The binder, a nanobody, covered a surface built from a short, partly acidic helix, the start of another helix and the neighbouring loops. This surface belonged to a Paenibacillus protein containing a threonylcarbamoyl-AMP synthase C-terminal domain. All structures and binding effects described here came from prediction, not experiment.

Target: MKYTHYAPQGSLSIVSGTSPQRAADTAAALLLEARGRGEKTGLLLFEEHRVLYSDDAADYIVSLGTLAALEEGARSLYSALRYFDEVSADYIIAEACPDLGLGSAIMNRLRKAAGGSVIRTD

Starting nanobody: QVQLVETGGGLVQPGGSLKLSCAASGSISSFYLLGWYRQAPGKQRELVATMASNGRTYSEDSVKGRFTISRDNAKNTVYLQMNSLKPEDTAVYYCNAGDSYDDYGFYWGQGTQVTVSS

A model of the two together, with the target as the first chain:
Amino acid sequence: MKYTHYAPQGSLSIVSGTSPQRAADTAAALLLEARGRGEKTGLLLFEEHRVLYSDDAADYIVSLGTLAALEEGARSLYSALRYFDEVSADYIIAEACPDLGLGSAIMNRLRKAAGGSVIRTD
Amino acid sequence: QVQLVETGGGLVQPGGSLKLSCAASGSISSFYLLGWYRQAPGKQRELVATMASNGRTYSEDSVKGRFTISRDNAKNTVYLQMNSLKPEDTAVYYCNAGDSYDDYGFYWGQGTQVTVSS
């Protein structure tokens, strides 16, 4: 196993649900609320979903590569999570991916980074 | 059960243009995400362009300004207009569509070859 667990110092929550569009809308709303509180915001997304967010949905937006090929996300997850500490993000939302194959590995590490914080939209 | 079929690929000289079509066997208006990917020999499949249900689009930096995704809901067809083609655009191009869920809802076409060569 090449993947090391990492939890950022800021708050990280996973937004998950049966509608990817509703999950994205919920994530965007939560990020806007956090920015209204004066928090530095982070969004950890999959590349296909960039189009679901405005360019400024968070102060820092990091891609885990594509949902179509989860290998990049599995390789880059640790570095992506560390980046949010490098930029001192206070409030981070991560998208979920399918909990199957490599997706299960990604989701297990994300759940640990989030301390079990999962926001359901279904 | 939606089937996607790409057409419009071919051989073109550098600087040329092609328009790819992706005909769906069902309504494309119900998908939250429409996309084009490409895969060159020996490389991983990469994202080219996407369109959300509200019509917003995104294009990868390497094709931005040159490639445009569009759709015609009445014809259940997604398009990729490719201009200013370069040899590095040579690949098999795949259309895909994201059902509103979940890890099993992506439908893929069989692909169409685009070759950019002198």

Residues are numbered sequentially along each chain, without an antibody scheme. The nanobody's CDR1 and CDR2 loops gathered around the target helix running from Glu47 to Val51. Its framework residues Tyr37 and Leu47 met target Glu48, while its Phe106 and Trp108 rested on target Leu67 and Ala68. Each round mutated the template, meaning the best design so far.

## Round 1: Y32S

In CDR1, Tyr32 lay against target Pro20, His49 and Leu52 and hydrogen-bonded to His49. Upon Y32S, the complex was predicted to form less readily. Serine only grazed target Pro20, Gln21 and Leu52, probably being too short to fill the space or reach the histidine.

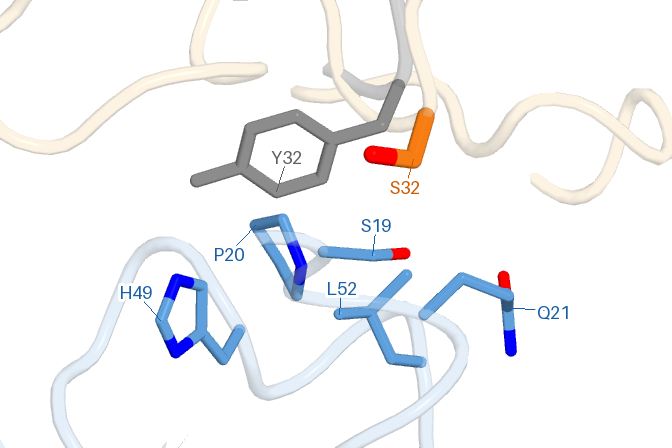
Y32S, with the old side chain gray, the new one orange, and target residues including Pro20, His49 and Leu52 blue. These views use one predicted model apiece and draw its polar contacts as dashes; some don't hold up in repeat predictions, and the text doesn't count them.

## Round 2: Y104I

Consider Y104I, at a CDR3 tyrosine with no consistent target contact: it left predicted binding about the same. Isoleucine reached target Leu67, but this hydrophobic contact apparently added little, and the template kept tyrosine.

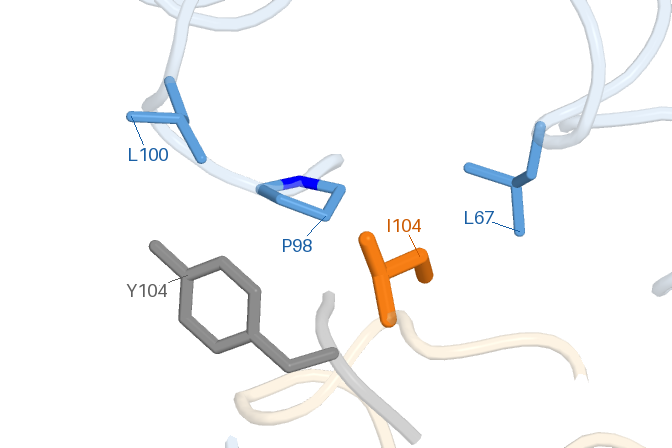
Y104I with target Leu67, Pro98 and Leu100.

## Round 3: R56K

Arg56 in CDR2 leaned on target Val51 and hydrogen-bonded to the backbone of Val51 and Tyr53. For the R56K variant, the computed result was a gain over the template. Lysine kept the positive charge, the packing and the bond to Tyr53, but lost the bond to Val51, so the contacts did not explain the gain. R56K was carried forward.

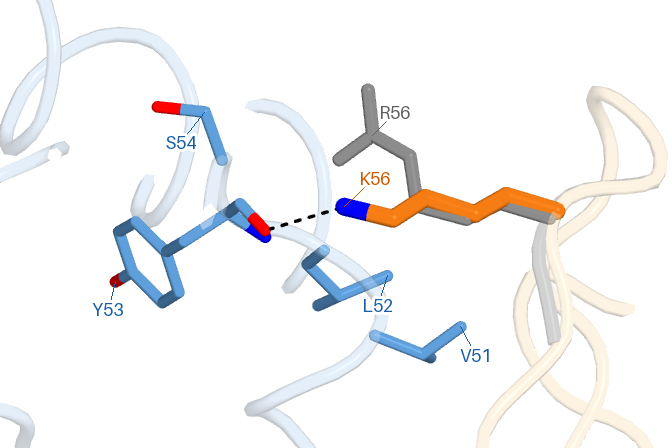
R56K with target Val51, Leu52, Tyr53 and Ser54.

## Round 4: Y58W

Tyr58, also in CDR2, hydrogen-bonded to target Glu47 and sat against Arg50 and Val51. Compared with the template, the Y58W variant was predicted to bind tighter. Tryptophan lay across Glu47, Arg50 and Val51 without the hydrogen bond, suggesting that the bond was dispensable, though the source of the gain was unclear. Y58W joined the template.

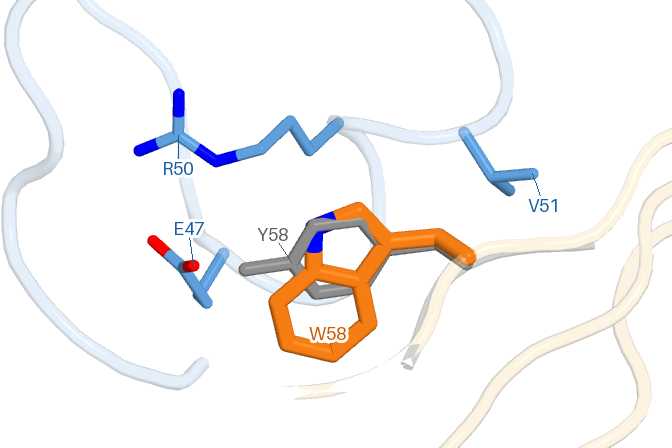
Y58W with target Glu47, Arg50 and Val51.

## Round 5: W58R

W58R replaced the tryptophan covering target Glu47, Arg50 and Val51, and modelled binding stayed roughly level. Arginine still touched Arg50 and Val51, and its new salt bridge to target Asp55 may have offset repulsion from Arg50. Elsewhere, binder Glu60 approached the like-charged target Glu47, binder Ala52 left Val51, and binder Asp102 lost its backbone hydrogen bond to target Thr18. Trp58 stayed.

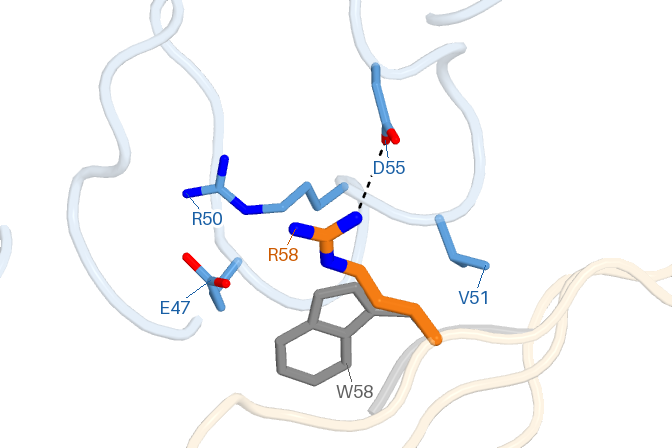
W58R with target Glu47, Arg50, Val51 and Asp55.

## Round 6: D103E

Asp103 in CDR3 rested on target Pro20. Upon D103E, the modelled complex formed more readily. Glutamate settled against the target loop at Gly17 and Thr18, made a backbone-to-backbone hydrogen bond with Thr18, and formed a salt bridge with Arg120 on a target strand. The charge was unchanged, so the extra methylene probably supplied the reach. D103E entered the template.

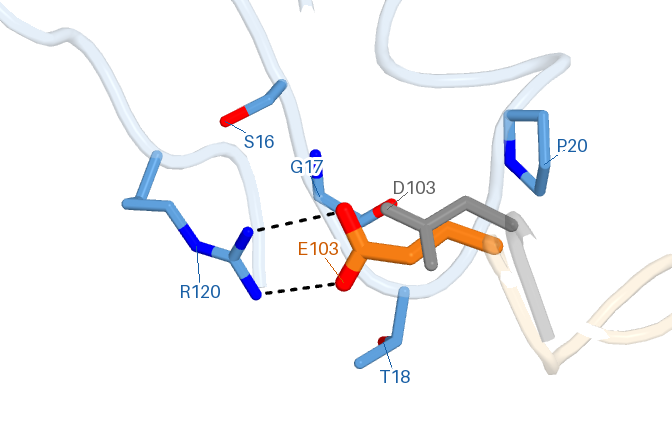
D103E with target Gly17, Thr18, Pro20 and Arg120.

## Round 7: Y32F

Y32F removed only the hydroxyl from the tyrosine that touched target Pro20 and Leu52 and hydrogen-bonded to His49. Predicted binding worsened sharply, and the nanobody could not be placed reliably. Phenylalanine cannot make that hydrogen bond, which suggested that the ring alone was insufficient.

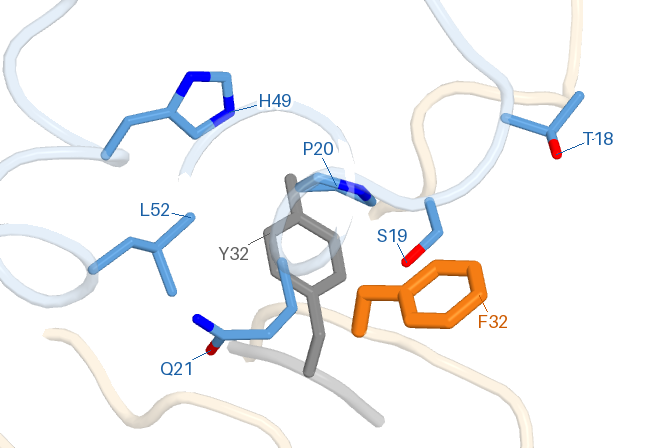
Y32F with target Pro20, His49 and Leu52.

## Round 8: T50S

Thr50 in CDR2 pressed against target Val51. For T50S, the computed result was a loss relative to the template. Serine merely brushed target Glu48 and Val51, so threonine's methyl group probably provided useful hydrophobic contact.

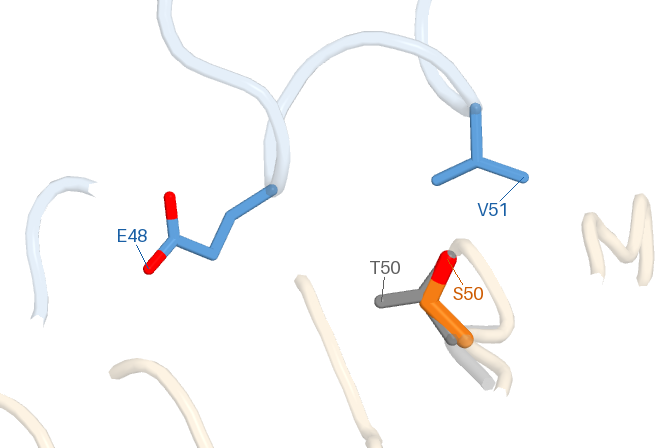
T50S with target Glu48 and Val51.

## Round 9: A52V

Binder Ala52 also touched target Val51. Next to the template, the A52V variant was expected to bind far more weakly. No dependable binding arrangement emerged, perhaps because the branched side chain needed more room than the site offered.

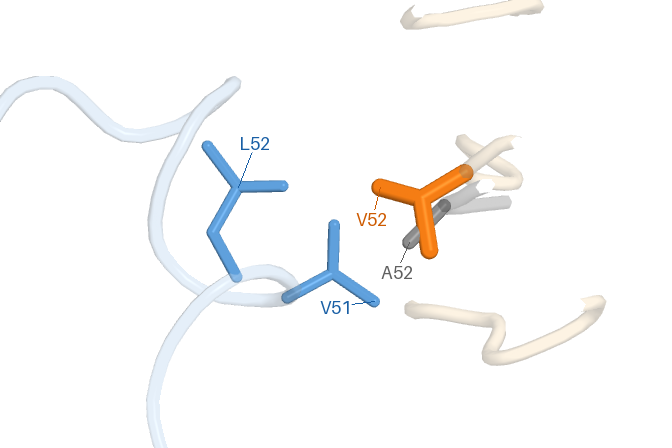
A52V with target Val51 and Leu52.

## Round 10: Y32W

Y32W enlarged the ring that met target Pro20, His49 and Leu52, and predicted binding dropped steeply. Tryptophan touched the same residues but made no hydrogen bond to His49, again implicating tyrosine's hydroxyl. Binder Thr50 also left target Val51, and CDR3 rearranged, losing contacts at target Gly17 and Thr18 while gaining others at Thr18 and Cys97.

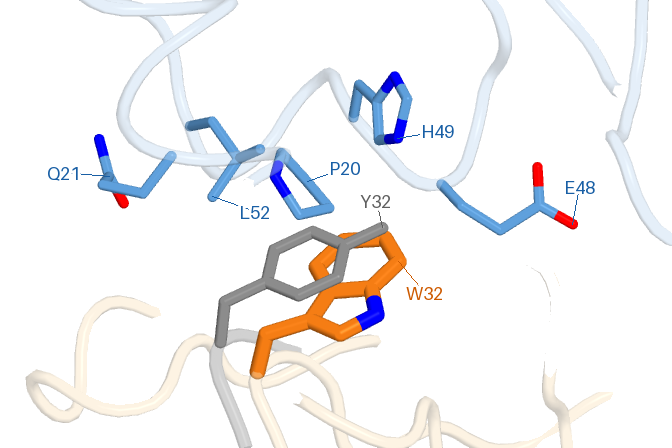
Y32W with target Pro20, His49 and Leu52.

## Round 11: W58Q

W58Q put a polar amide in place of the ring lying on target Glu47, Arg50 and Val51. The complex was predicted to form about as readily. Glutamine retained Arg50 and Val51, and binder Glu103 added a hydrogen bond to the target Thr18 backbone. An aromatic ring seemed unnecessary here, but the template was unchanged.

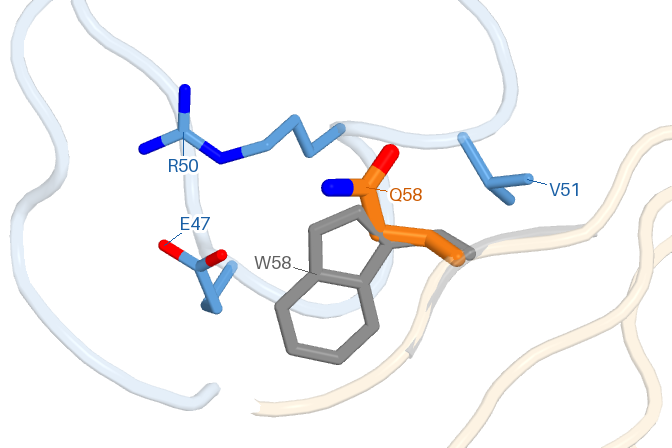
W58Q with target Glu47, Arg50 and Val51.

## Round 12: W58L

Consider W58L, an aliphatic replacement for the same tryptophan over target Glu47, Arg50 and Val51, which left modelled binding essentially alone. Leucine also held Arg50 and Val51, while binder Glu103 gained the bond to target Thr18 and binder Glu60 neared target Glu47. Varied side chains could apparently cover this spot, and Trp58 remained.

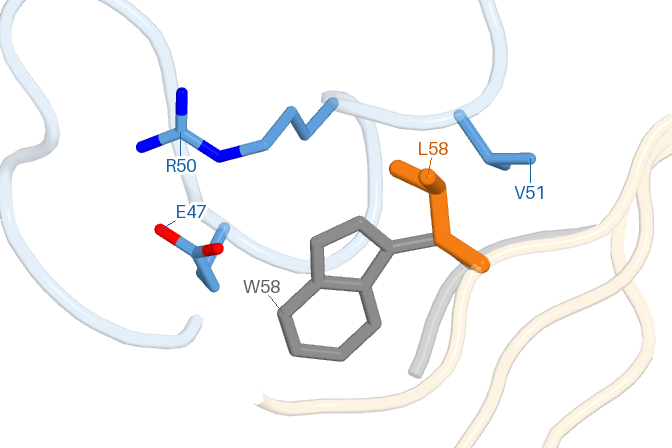
W58L with target Glu47, Arg50 and Val51.

## Round 13: A52H

A52H swapped the methyl group facing target Val51 for an imidazole ring. The computed result was a large loss relative to the template. As with valine, the nanobody's placement was uncertain, consistent with a space too tight for larger residues.

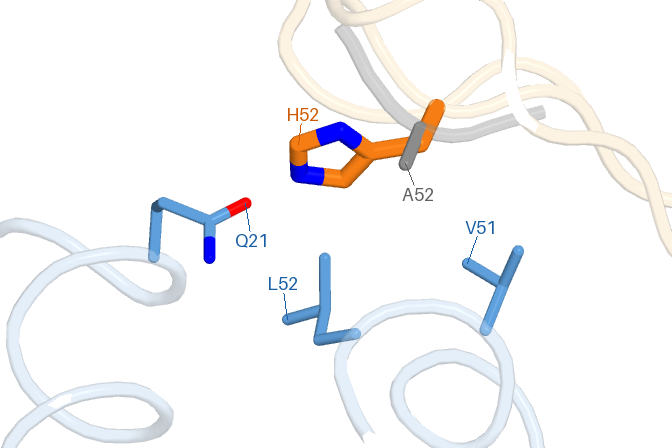
A52H with target Gln21, Val51 and Leu52.

## Round 14: D99Y

Asp99 in CDR3 only skimmed target Pro20. The D99Y variant was predicted to bind more weakly than the template. Tyrosine found no lasting partner. Although binder Tyr104 reached Pro20, binder Glu103 lost its Gly17 contact and backbone bond to Thr18, and binder Thr50 left Val51. The effect was probably indirect, through the shape of CDR3.

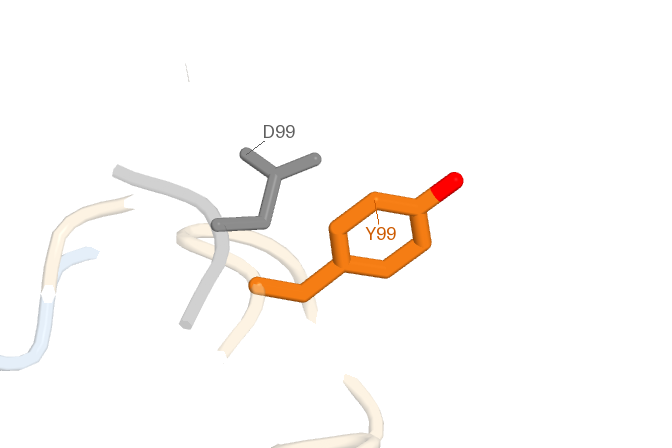
D99Y, with no target residue near enough to be drawn.

## Round 15: Y32Q

Y32Q exchanged the tyrosine at target Pro20, His49 and Leu52 for a flexible polar residue, and expected binding fell sharply. Glutamine hydrogen-bonded instead to target Ser19 and the Gln21 backbone. The nanobody shifted, its Leu33 moving from target Glu48 to Pro20 and Leu52, and its Thr50 and Asp102 losing their contacts. Hydrogen bonds to other partners apparently could not replace the anchor at His49.

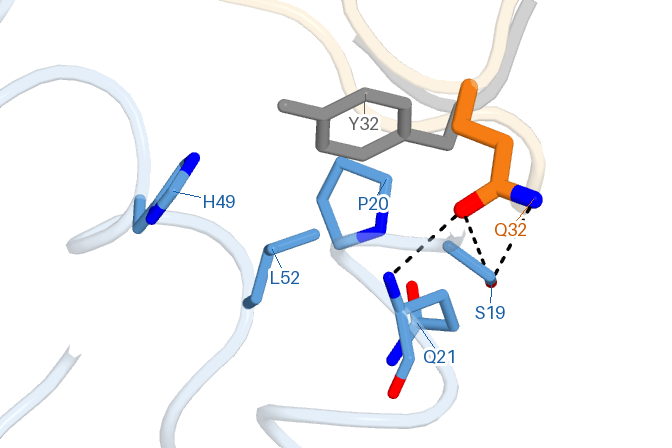
Y32Q with target Ser19, Pro20, Gln21 and His49.

## Round 16: S100I

Ser100 in CDR3 lightly touched target Thr18, Ser19 and Pro20. Upon S100I, the complex was predicted to form less readily. Isoleucine made equally faint contact, but binder Asp102 lost its bond to target Thr18 and binder Glu103 its salt bridge to Arg120. New CDR3 contacts with target Gly17, Pro20 and Ala96 apparently did not compensate for the disturbed loop.

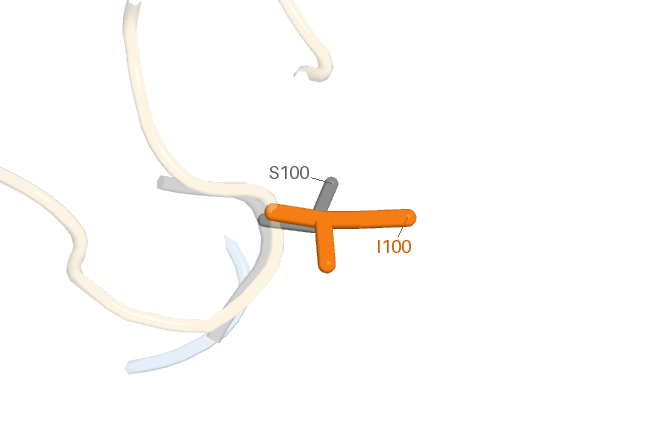
S100I, with no target residue close enough to appear.

## The resulting design

The best design was the round 6 template, R56K/Y58W/D103E. It was predicted to bind far better than the starting nanobody, with a confidently modelled interface.

Final nanobody: QVQLVETGGGLVQPGGSLKLSCAASGSISSFYLLGWYRQAPGKQRELVATMASNGKTWSEDSVKGRFTISRDNAKNTVYLQMNSLKPEDTAVYYCNAGDSYDEYGFYWGQGTQVTVSS

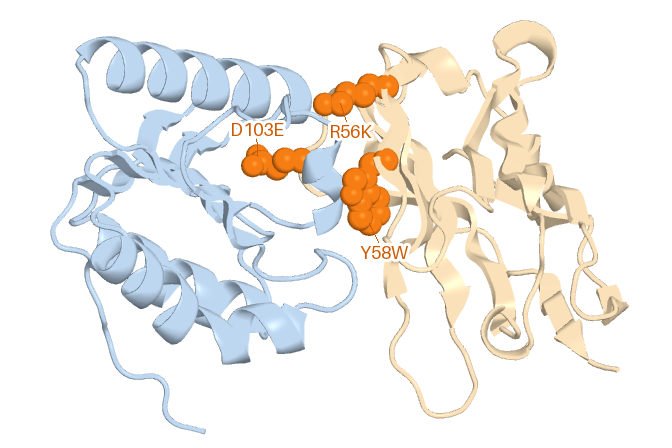
The whole final complex, with the target pale blue, the binder pale orange and the R56K/Y58W/D103E side chains as orange spheres.

## What this target wants

The predictions favored tyrosine at binder position 32, with its ring against target Pro20 and Leu52 and a hydrogen bond to His49. Around target Val51, they favored threonine at binder position 50, a small alanine at 52 and lysine over arginine at 56. Position 58 was permissive: tryptophan outperformed tyrosine, but arginine, glutamine and leucine did about as well as tryptophan.

In CDR3, the models preferred a glutamate at 103 that reached target Arg120, with the backbone of binder residues 102 and 103 bonded to target Thr18. Binder Leu33, Tyr37, Leu47, Phe106 and Trp108 completed the interface around target Glu48, Leu67 and Ala68, although their preferences went untested. The predictions argued against replacing Tyr32, trimming Thr50, enlarging Ala52, or putting bulky residues at 99 and 100, where even marginal contact with the target did not make a position safe to change.